Tuning a minibinder against an oxidoreductase dimerisation domain

A tyrosine on a beta strand was the landmark of this site, with an arginine- and lysine-bearing helix nearby. The target was a pyridine nucleotide-disulphide oxidoreductase dimerisation domain-containing protein from an unclassified Desulfotomaculum. Every structure and every effect on binding described here was predicted by computer, not measured.

Target sequence: MFGKTYAAAGMTERKASKEGFEIVTGRASTVDRHPKTLPDAGAIDLKLIFKTSGVLLGVQVTGGDSMGEMINVLGLAIQKGLTANELNTFQVAAHSLITSSPVNYPINAAALDALIK

Starting 65-residue minibinder: GEWYEASNARILLPNGIFEADEVKFYDDEDNPAYIYVYDKNEGQWYLYDLDDEEFYPVDESEVFP

Folding the sequences together gives this model.
């Protein structure tokens, strides 16, 4: 049976606040595949939690089967201390140019959402 | 906020990966820090606290009021 998947890495907002961080969040919802070429494209709801300095602290995502790849990428981003600016400009498409545009990629979009707040 | 159900969960931890077969959670914009998970082998629901990484047994009536 195929269904929605919940995935998470790093801190929640509650944990980050308890640790004394000032935070900002960014959210994006989109399909997890190119929507016009894949009949089973699932919606993704992605939440990124940043320090106000821009450093990524945590991730929560729901969606279809592709969440494992996204959470692995974002887990590495947390480990390396990437920032919202780096995630907004991160060109995953430079490594996979045939899959999606940067405007529609949920990681870039969620980072941008956090930056404009 | 809204309640969501998912058929599985995957949480990356410093020392491993936590996975669950049935999940229900509340998407509170400020802090979705708790999820309900079902252990099929025990027939038991737990509240899993993402911050503490702890399971607290709960009655099904708490999960589905």
């Amino acid at each position: 049976m195929f269904g929605k998947t919940y995935a998470a890495a790093g801190m929640t907002e509650r944990k980050a606040s308890k640790e004394g961080f000032e935070i900002v969040t960014g959210r994006a919802s989109t399909v997890d595949r190119h929507p016009k070429t894949l009949p089973d494209a699932g919606a993704i709801d992605l939440k990124l939690i940043f320090k106000t300095s821009g450093v990524l602290l945590g991730v929560q995502v729901t969606g279809g089967d592709s969440m494992g790849e996204m959470i692995n990428v974002l887990g590495l981003a947390i480990q390396k201390g990437l920032t919202a600016n780096e995630l907004n400009t991160f060109q995953v498409a430079a490594h996979s140019l045939i899959t999606s545009s940067p405007v529609n990629y949920p990681i870039n979009a969620a980072a941008l959402d956090a930056l404009i707040k | 906020g809204e309640w969501y159900e998912a058929s599985n969960a995957r949480i990356l931890l410093p020392n491993g990966i936590f996975e669950a077969d049935e999940v229900k959670f509340y998407d509170d914009e400020d802090n979705p820090a708790y999820i309900y998970v079902y252990d099929k082998n025990e027939g038991q629901w737990y509240l899993y606290d993402l911050d503490d990484e702890e399971f607290y047994p709960v009655d099904e009536s708490e999960v589905f009021p």

In the starting model, binder strand 2 paired with the backbone of target Tyr6 and Ala8, while binder Phe25 and Ile35 lay against that tyrosine. Each trial made substitutions in the incumbent, the best binder so far, and was compared with it.

Trial 1, A33D with D51Q, was computed to be neutral and was not kept. Binder Asp33, in strand 4, gained a salt bridge to target Arg14, while loop position 51 lost its own, along with a hydrogen bond to target Thr12. The changes may have cancelled out.

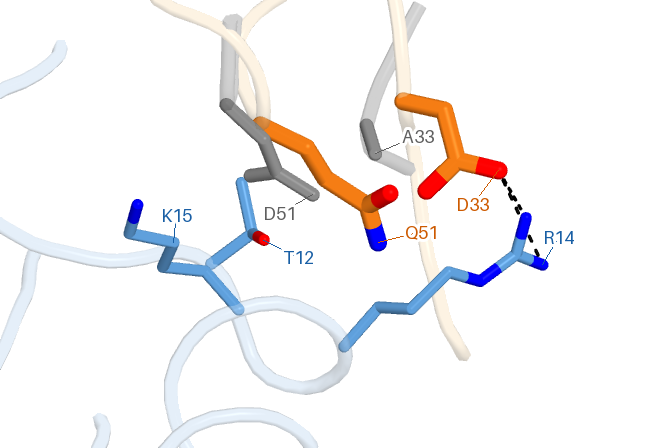
A33D and D51Q, with old side chains in gray, new ones in orange, and target Thr12, Arg14 and Lys15 in blue. Throughout, dashed lines are the polar contacts of just the one model drawn; the text follows the consensus of the predictions, so the two can differ.

In trial 2, F25L and Y34R were computed to be unfavorable. Binder Phe25 had rested on target Tyr6 and Thr62, whereas binder Tyr34 had no lasting target contact. The variant could not be placed reliably, so lost aromatic packing and a disturbed fold were only possible explanations.

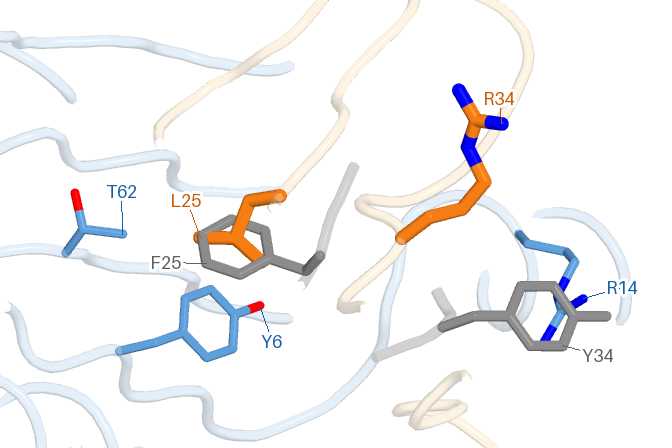
F25L and Y34R with target Tyr6, Arg14 and Thr62.

Trial 3 combined F25Y and E29R, was computed to be favorable, and became the incumbent. In strand 3, binder Tyr25 kept the ring's contacts and also reached target Lys4, while binder Asn8 gained a backbone hydrogen bond to that lysine. Binder Arg29 sat near the like charge of target Arg27, making the tyrosine the likelier contributor, though it was not tested alone.

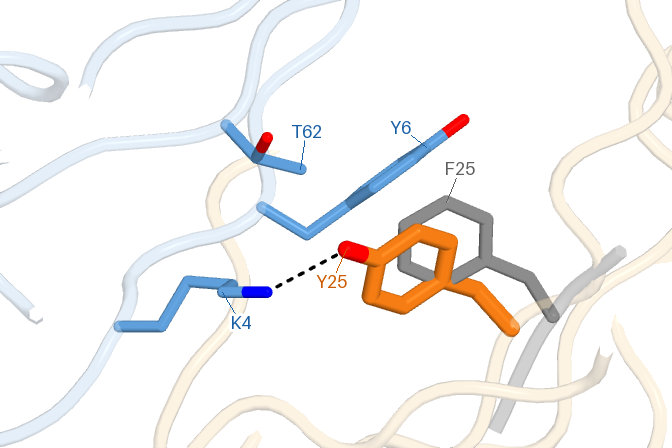
F25Y beside target Lys4, Tyr6 and Thr62.

K24R and N31D, in trial 4, were computed to be favorable and were carried forward. Binder Asn31 had simply leaned on target Glu13 and Arg14. The aspartate formed salt bridges with target Arg14 and Lys47, plausibly outweighing repulsion from Glu13. Binder position 24 made no steady contact before or after, although an indirect contribution remained possible.

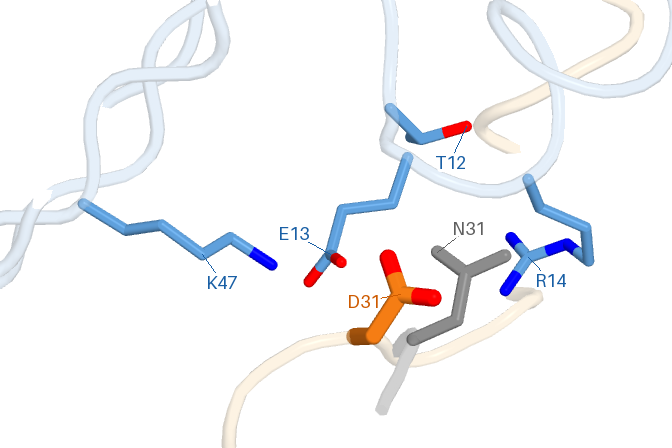
N31D among target Thr12, Glu13, Arg14 and Lys47.

For trial 5, D30E with D51W, the computed outcome was strongly unfavorable. Both binder loop aspartates had held salt bridges, Asp30 to target Arg27 and Asp51 to target Arg14 and Lys18. Lengthening one acid and removing the other may have upset these pairings, but no dependable bound structure emerged to show it.

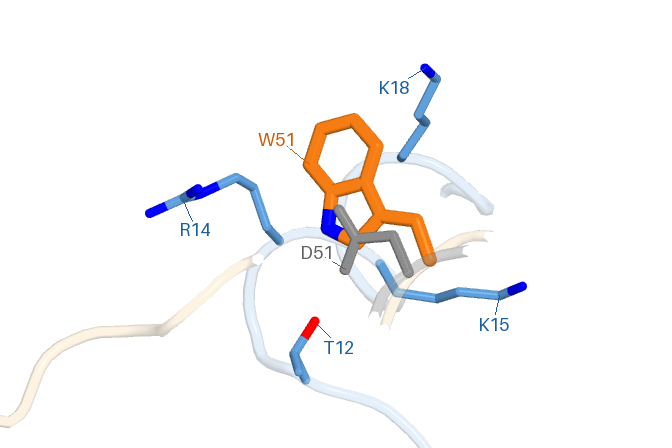
D51W with target Thr12, Arg14, Lys15 and Lys18.

Trial 6 introduced N8K and D27M, which were computed to be favorable and entered the incumbent. Binder Lys8 preserved the strand pairing and exchanged a hydrogen bond to target Thr5 for a salt bridge to target Asp65. Binder position 27 had no stable partner either way, but binder Pro32 settled against target Thr12 and Gln60. Either substitution could have helped.

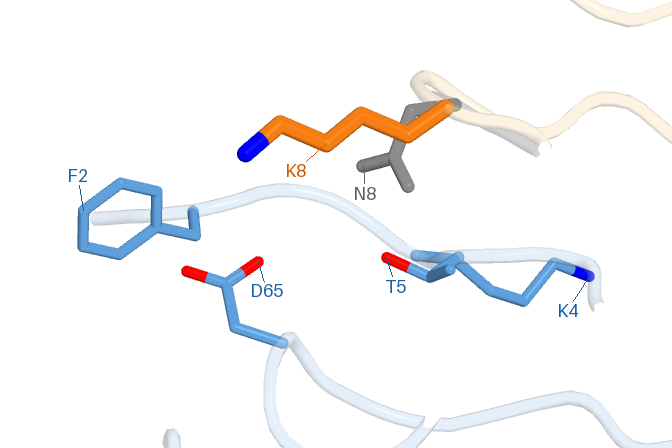
N8K near target Lys4, Thr5 and Asp65.

In trial 7, R10Y plus A33V was computed to be favorable, and both were retained. Binder Arg10 had contacted target Gly68 and Ile71. Tyrosine kept the strand's backbone hydrogen bonds and lay against target Thr5 and Gly68, where the absence of a glycine side chain may leave room for a flat ring. Binder position 33 only grazed target Arg14 in either form, and its share was not separated.

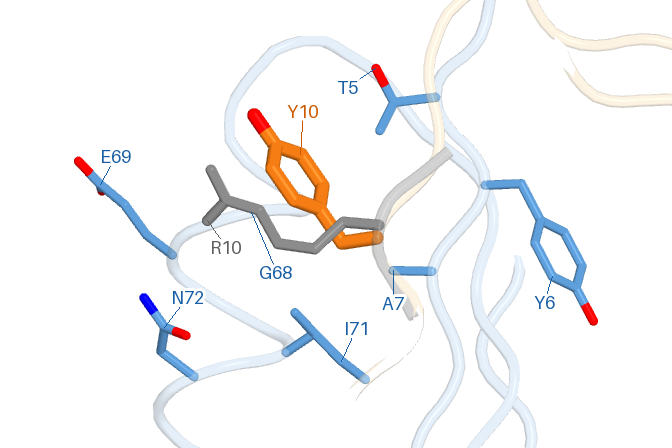
R10Y with target Thr5, Tyr6, Gly68 and Ile71.

Trial 8, L12M with D31G, was computed to be highly unfavorable. Binder Met12 kept the leucine's contacts with target Ala9 and Ile71 and added Gly75. Binder Gly31, however, gave up the salt bridges to target Arg14 and Lys47 and the hydrogen bonds to the helix backbone, which seemed the more probable cause.

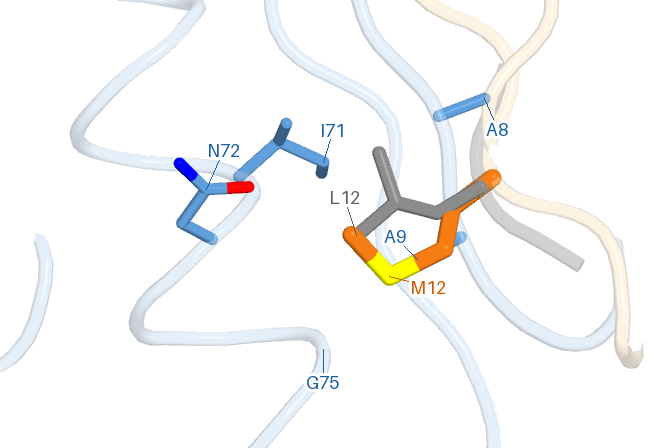
L12M against target Ala8, Ala9, Ile71 and Gly75.

D31K alone, in trial 9, was also computed to be strongly unfavorable. The lysine paired with target Glu13 but lost the aspartate's bridges to target Arg14 and Lys47 and its hydrogen bonds to the backbone of Glu13 and Arg14. A short carboxylate can accept hydrogen bonds from the amides at the start of a helix and a lysine cannot, which probably explained part of the loss.

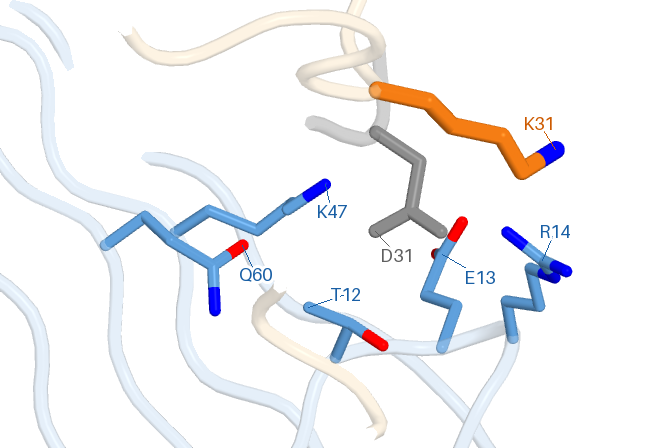
D31K among target Glu13, Arg14 and Lys47.

Trial 10 brought P32D and V33M, computed to be unfavorable by a wide margin. Binder Asp32 gained a salt bridge to target Lys47, but it sat close to target Glu13 and lacked proline's rigidity. Binder Met33 reached target Tyr6 and Gln60, while binder Ile11 lost contact with that tyrosine. Repulsion or crowding may have outweighed the new contacts.

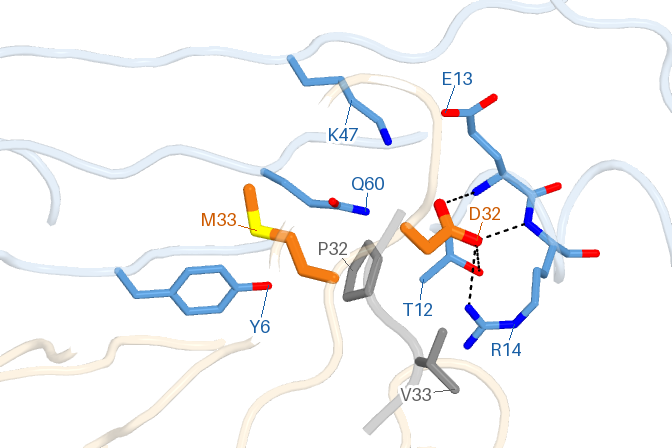
P32D and V33M with target Tyr6, Glu13, Lys47 and Gln60.

Y25M and D51W were computed to be unfavorable in trial 11. Binder Met25 still touched target Tyr6 but dropped the hydrogen bond to target Lys4. Binder Trp51 lay along target Lys15 and Lys18, replacing a salt bridge to the latter. Each substitution removed a polar interaction, and either loss might have mattered.

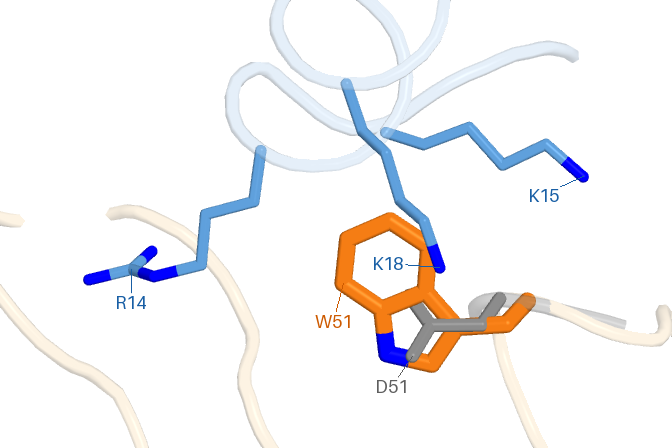
D51W beside target Arg14, Lys15 and Lys18.

Trial 12 paired L12I with L50Y, and the computed effect was unfavorable. Binder Ile12 still met target Ala9 and Ile71, and binder Tyr50 still met target Thr12, so the contacts offered no clear explanation.

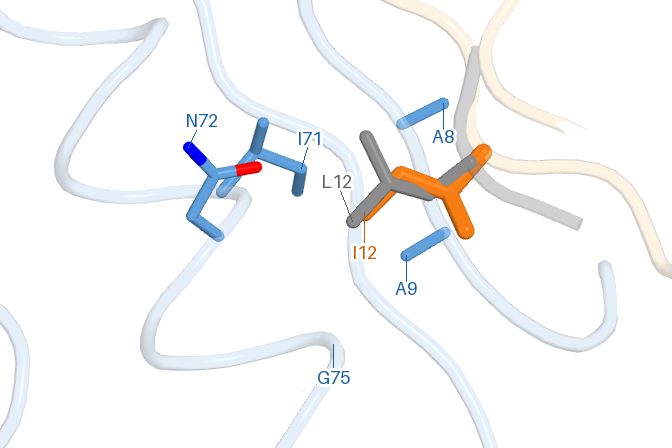
L12I with target Ala8, Ala9 and Ile71.

In trial 13, the single substitution A9I was computed to be unfavorable. Like alanine, the isoleucine in strand 2 touched target Tyr6, but binder Ile11 came away from that ring and binder Leu12 from target Ile71. The branched side chain may have pushed the strand out of its close fit.

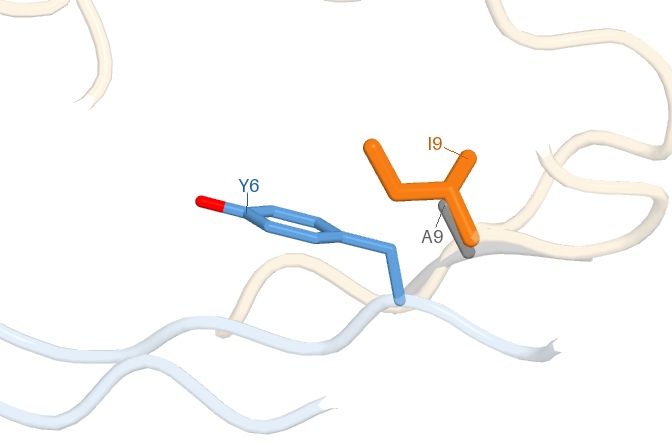
A9I next to target Tyr6.

Trial 14, A9G, was computed to be favorable and gave a new incumbent. Glycine hardly reached target Tyr6, but binder Ala6 now rested on target Thr5 and Tyr6. Glycine thus fared better than alanine, and alanine better than isoleucine, suggesting that less bulk here let the neighbors approach the target.

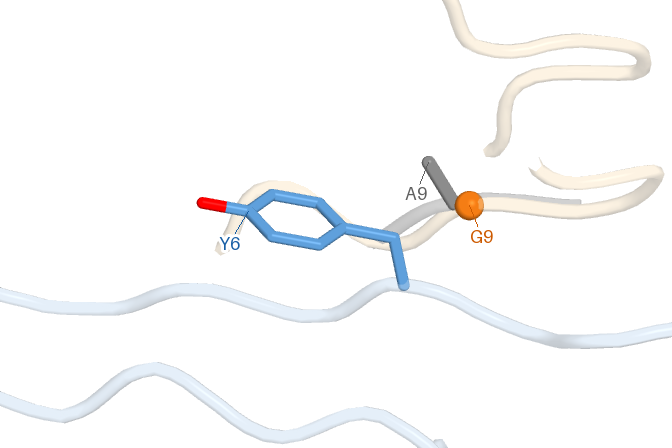
A9G next to target Tyr6.

Y10N with I35F, in trial 15, was computed to be strongly unfavorable. One substitution removed the ring lying on target Thr5 and Gly68, and the other enlarged a strand 4 side chain touching target Tyr6. Lost packing and crowding were both plausible, but the modelled complex was too uncertain to tell.

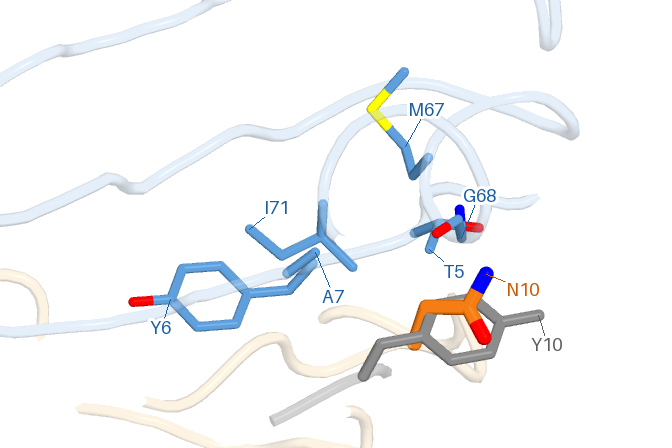
Y10N, laid onto the earlier design's pose, with target Thr5, Tyr6 and Gly68.

Trial 16, A6M, was computed to make no real difference and was dropped. In strand 1, methionine kept the alanine's contacts with target Lys4, Thr5 and Tyr6 and added Thr62. Binder Tyr25 lost its hydrogen bond to target Lys4, perhaps offsetting the gain.

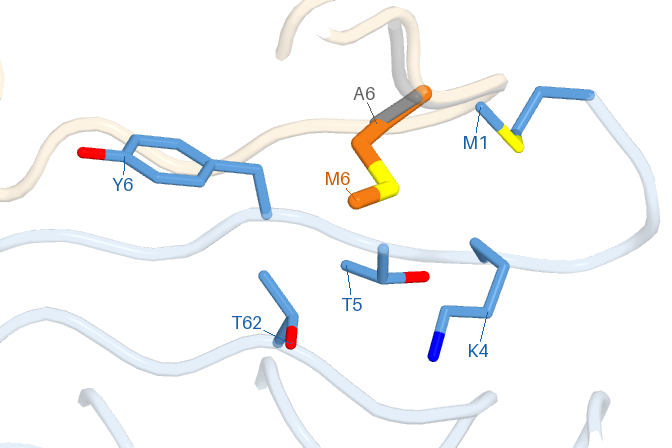
A6M among target Lys4, Thr5, Tyr6 and Thr62.

In trial 17, L12I and V33A were computed to be unfavorable. Both positions kept their contacts, leaving little to explain the result beyond a lost hydrogen bond between binder Tyr25 and target Lys4. L12I had now appeared in two setbacks, though never alone.

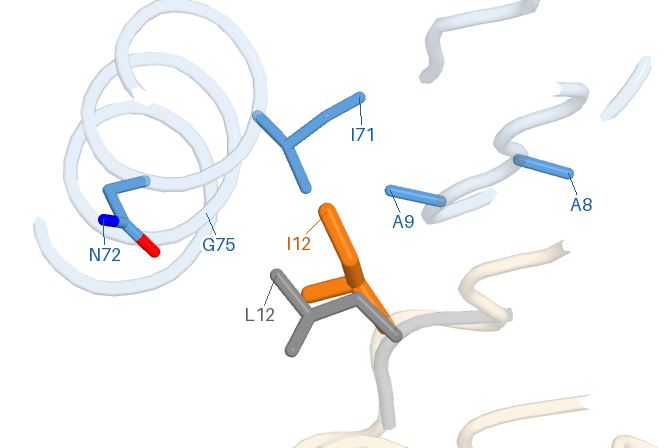
L12I against target Ala9, Ile71 and Gly75.

Trial 18, I17L with R29D, was computed to be favorable and was adopted. Binder Leu17 had no persistent contact, and binder Asp29 only brushed target Glu13 and Arg14. Elsewhere, binder Glu2 and Trp3 engaged target Lys36, and binder Tyr4 met target His34. An acid may have suited the largely basic surroundings, but direct contacts did not account for the gain.

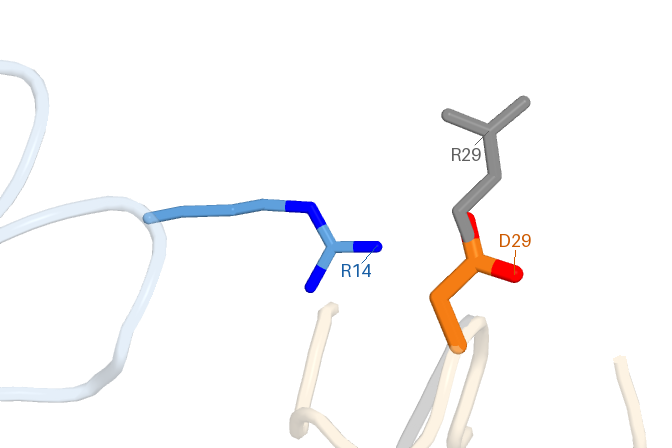
R29D near target Arg14.

That incumbent was the best design overall and was computed to be far more favorable than the start, with a confidently predicted interface. It carried N8K, A9G, R10Y, I17L, K24R, F25Y, D27M, E29D, N31D and A33V.

Final sequence: GEWYEASKGYILLPNGLFEADEVRYYMDDDDPVYIYVYDKNEGQWYLYDLDDEEFYPVDESEVFP

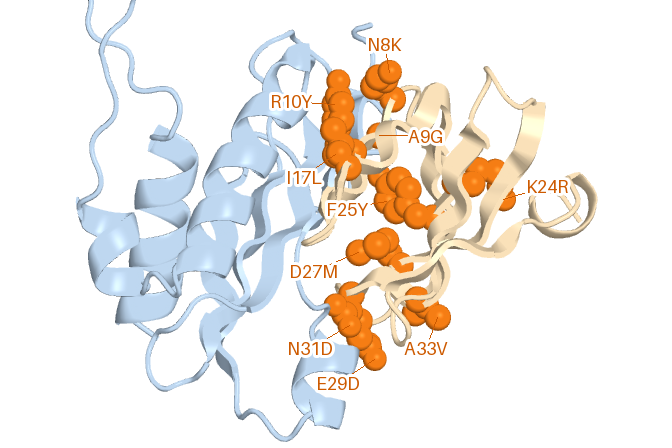
The final complex, with the target in pale blue, the binder in pale orange, and side chains that differ from the start as orange spheres.

Taken together, the predictions favored a binder whose positions 8, 10 and 12 paired with the backbone of target Lys4, Tyr6 and Ala8. Glycine was preferred at binder position 9. With less certainty, because they were tested in pairs, so were Lys8, Tyr10 over target Gly68, Leu12 against target Ile71, and Tyr25 linking target Lys4 and Tyr6.

Around the target's basic patch, the predictions favored short acids, above all binder Asp31 bridging target Arg14 and Lys47, supported by binder Asp30, Pro32 and Asp51. The clearest things to avoid were bulk at binder position 9 and a positive charge at 31. Paired trials also argued against losing the rings at 10 and 25, isoleucine at 12, and tryptophan at 51.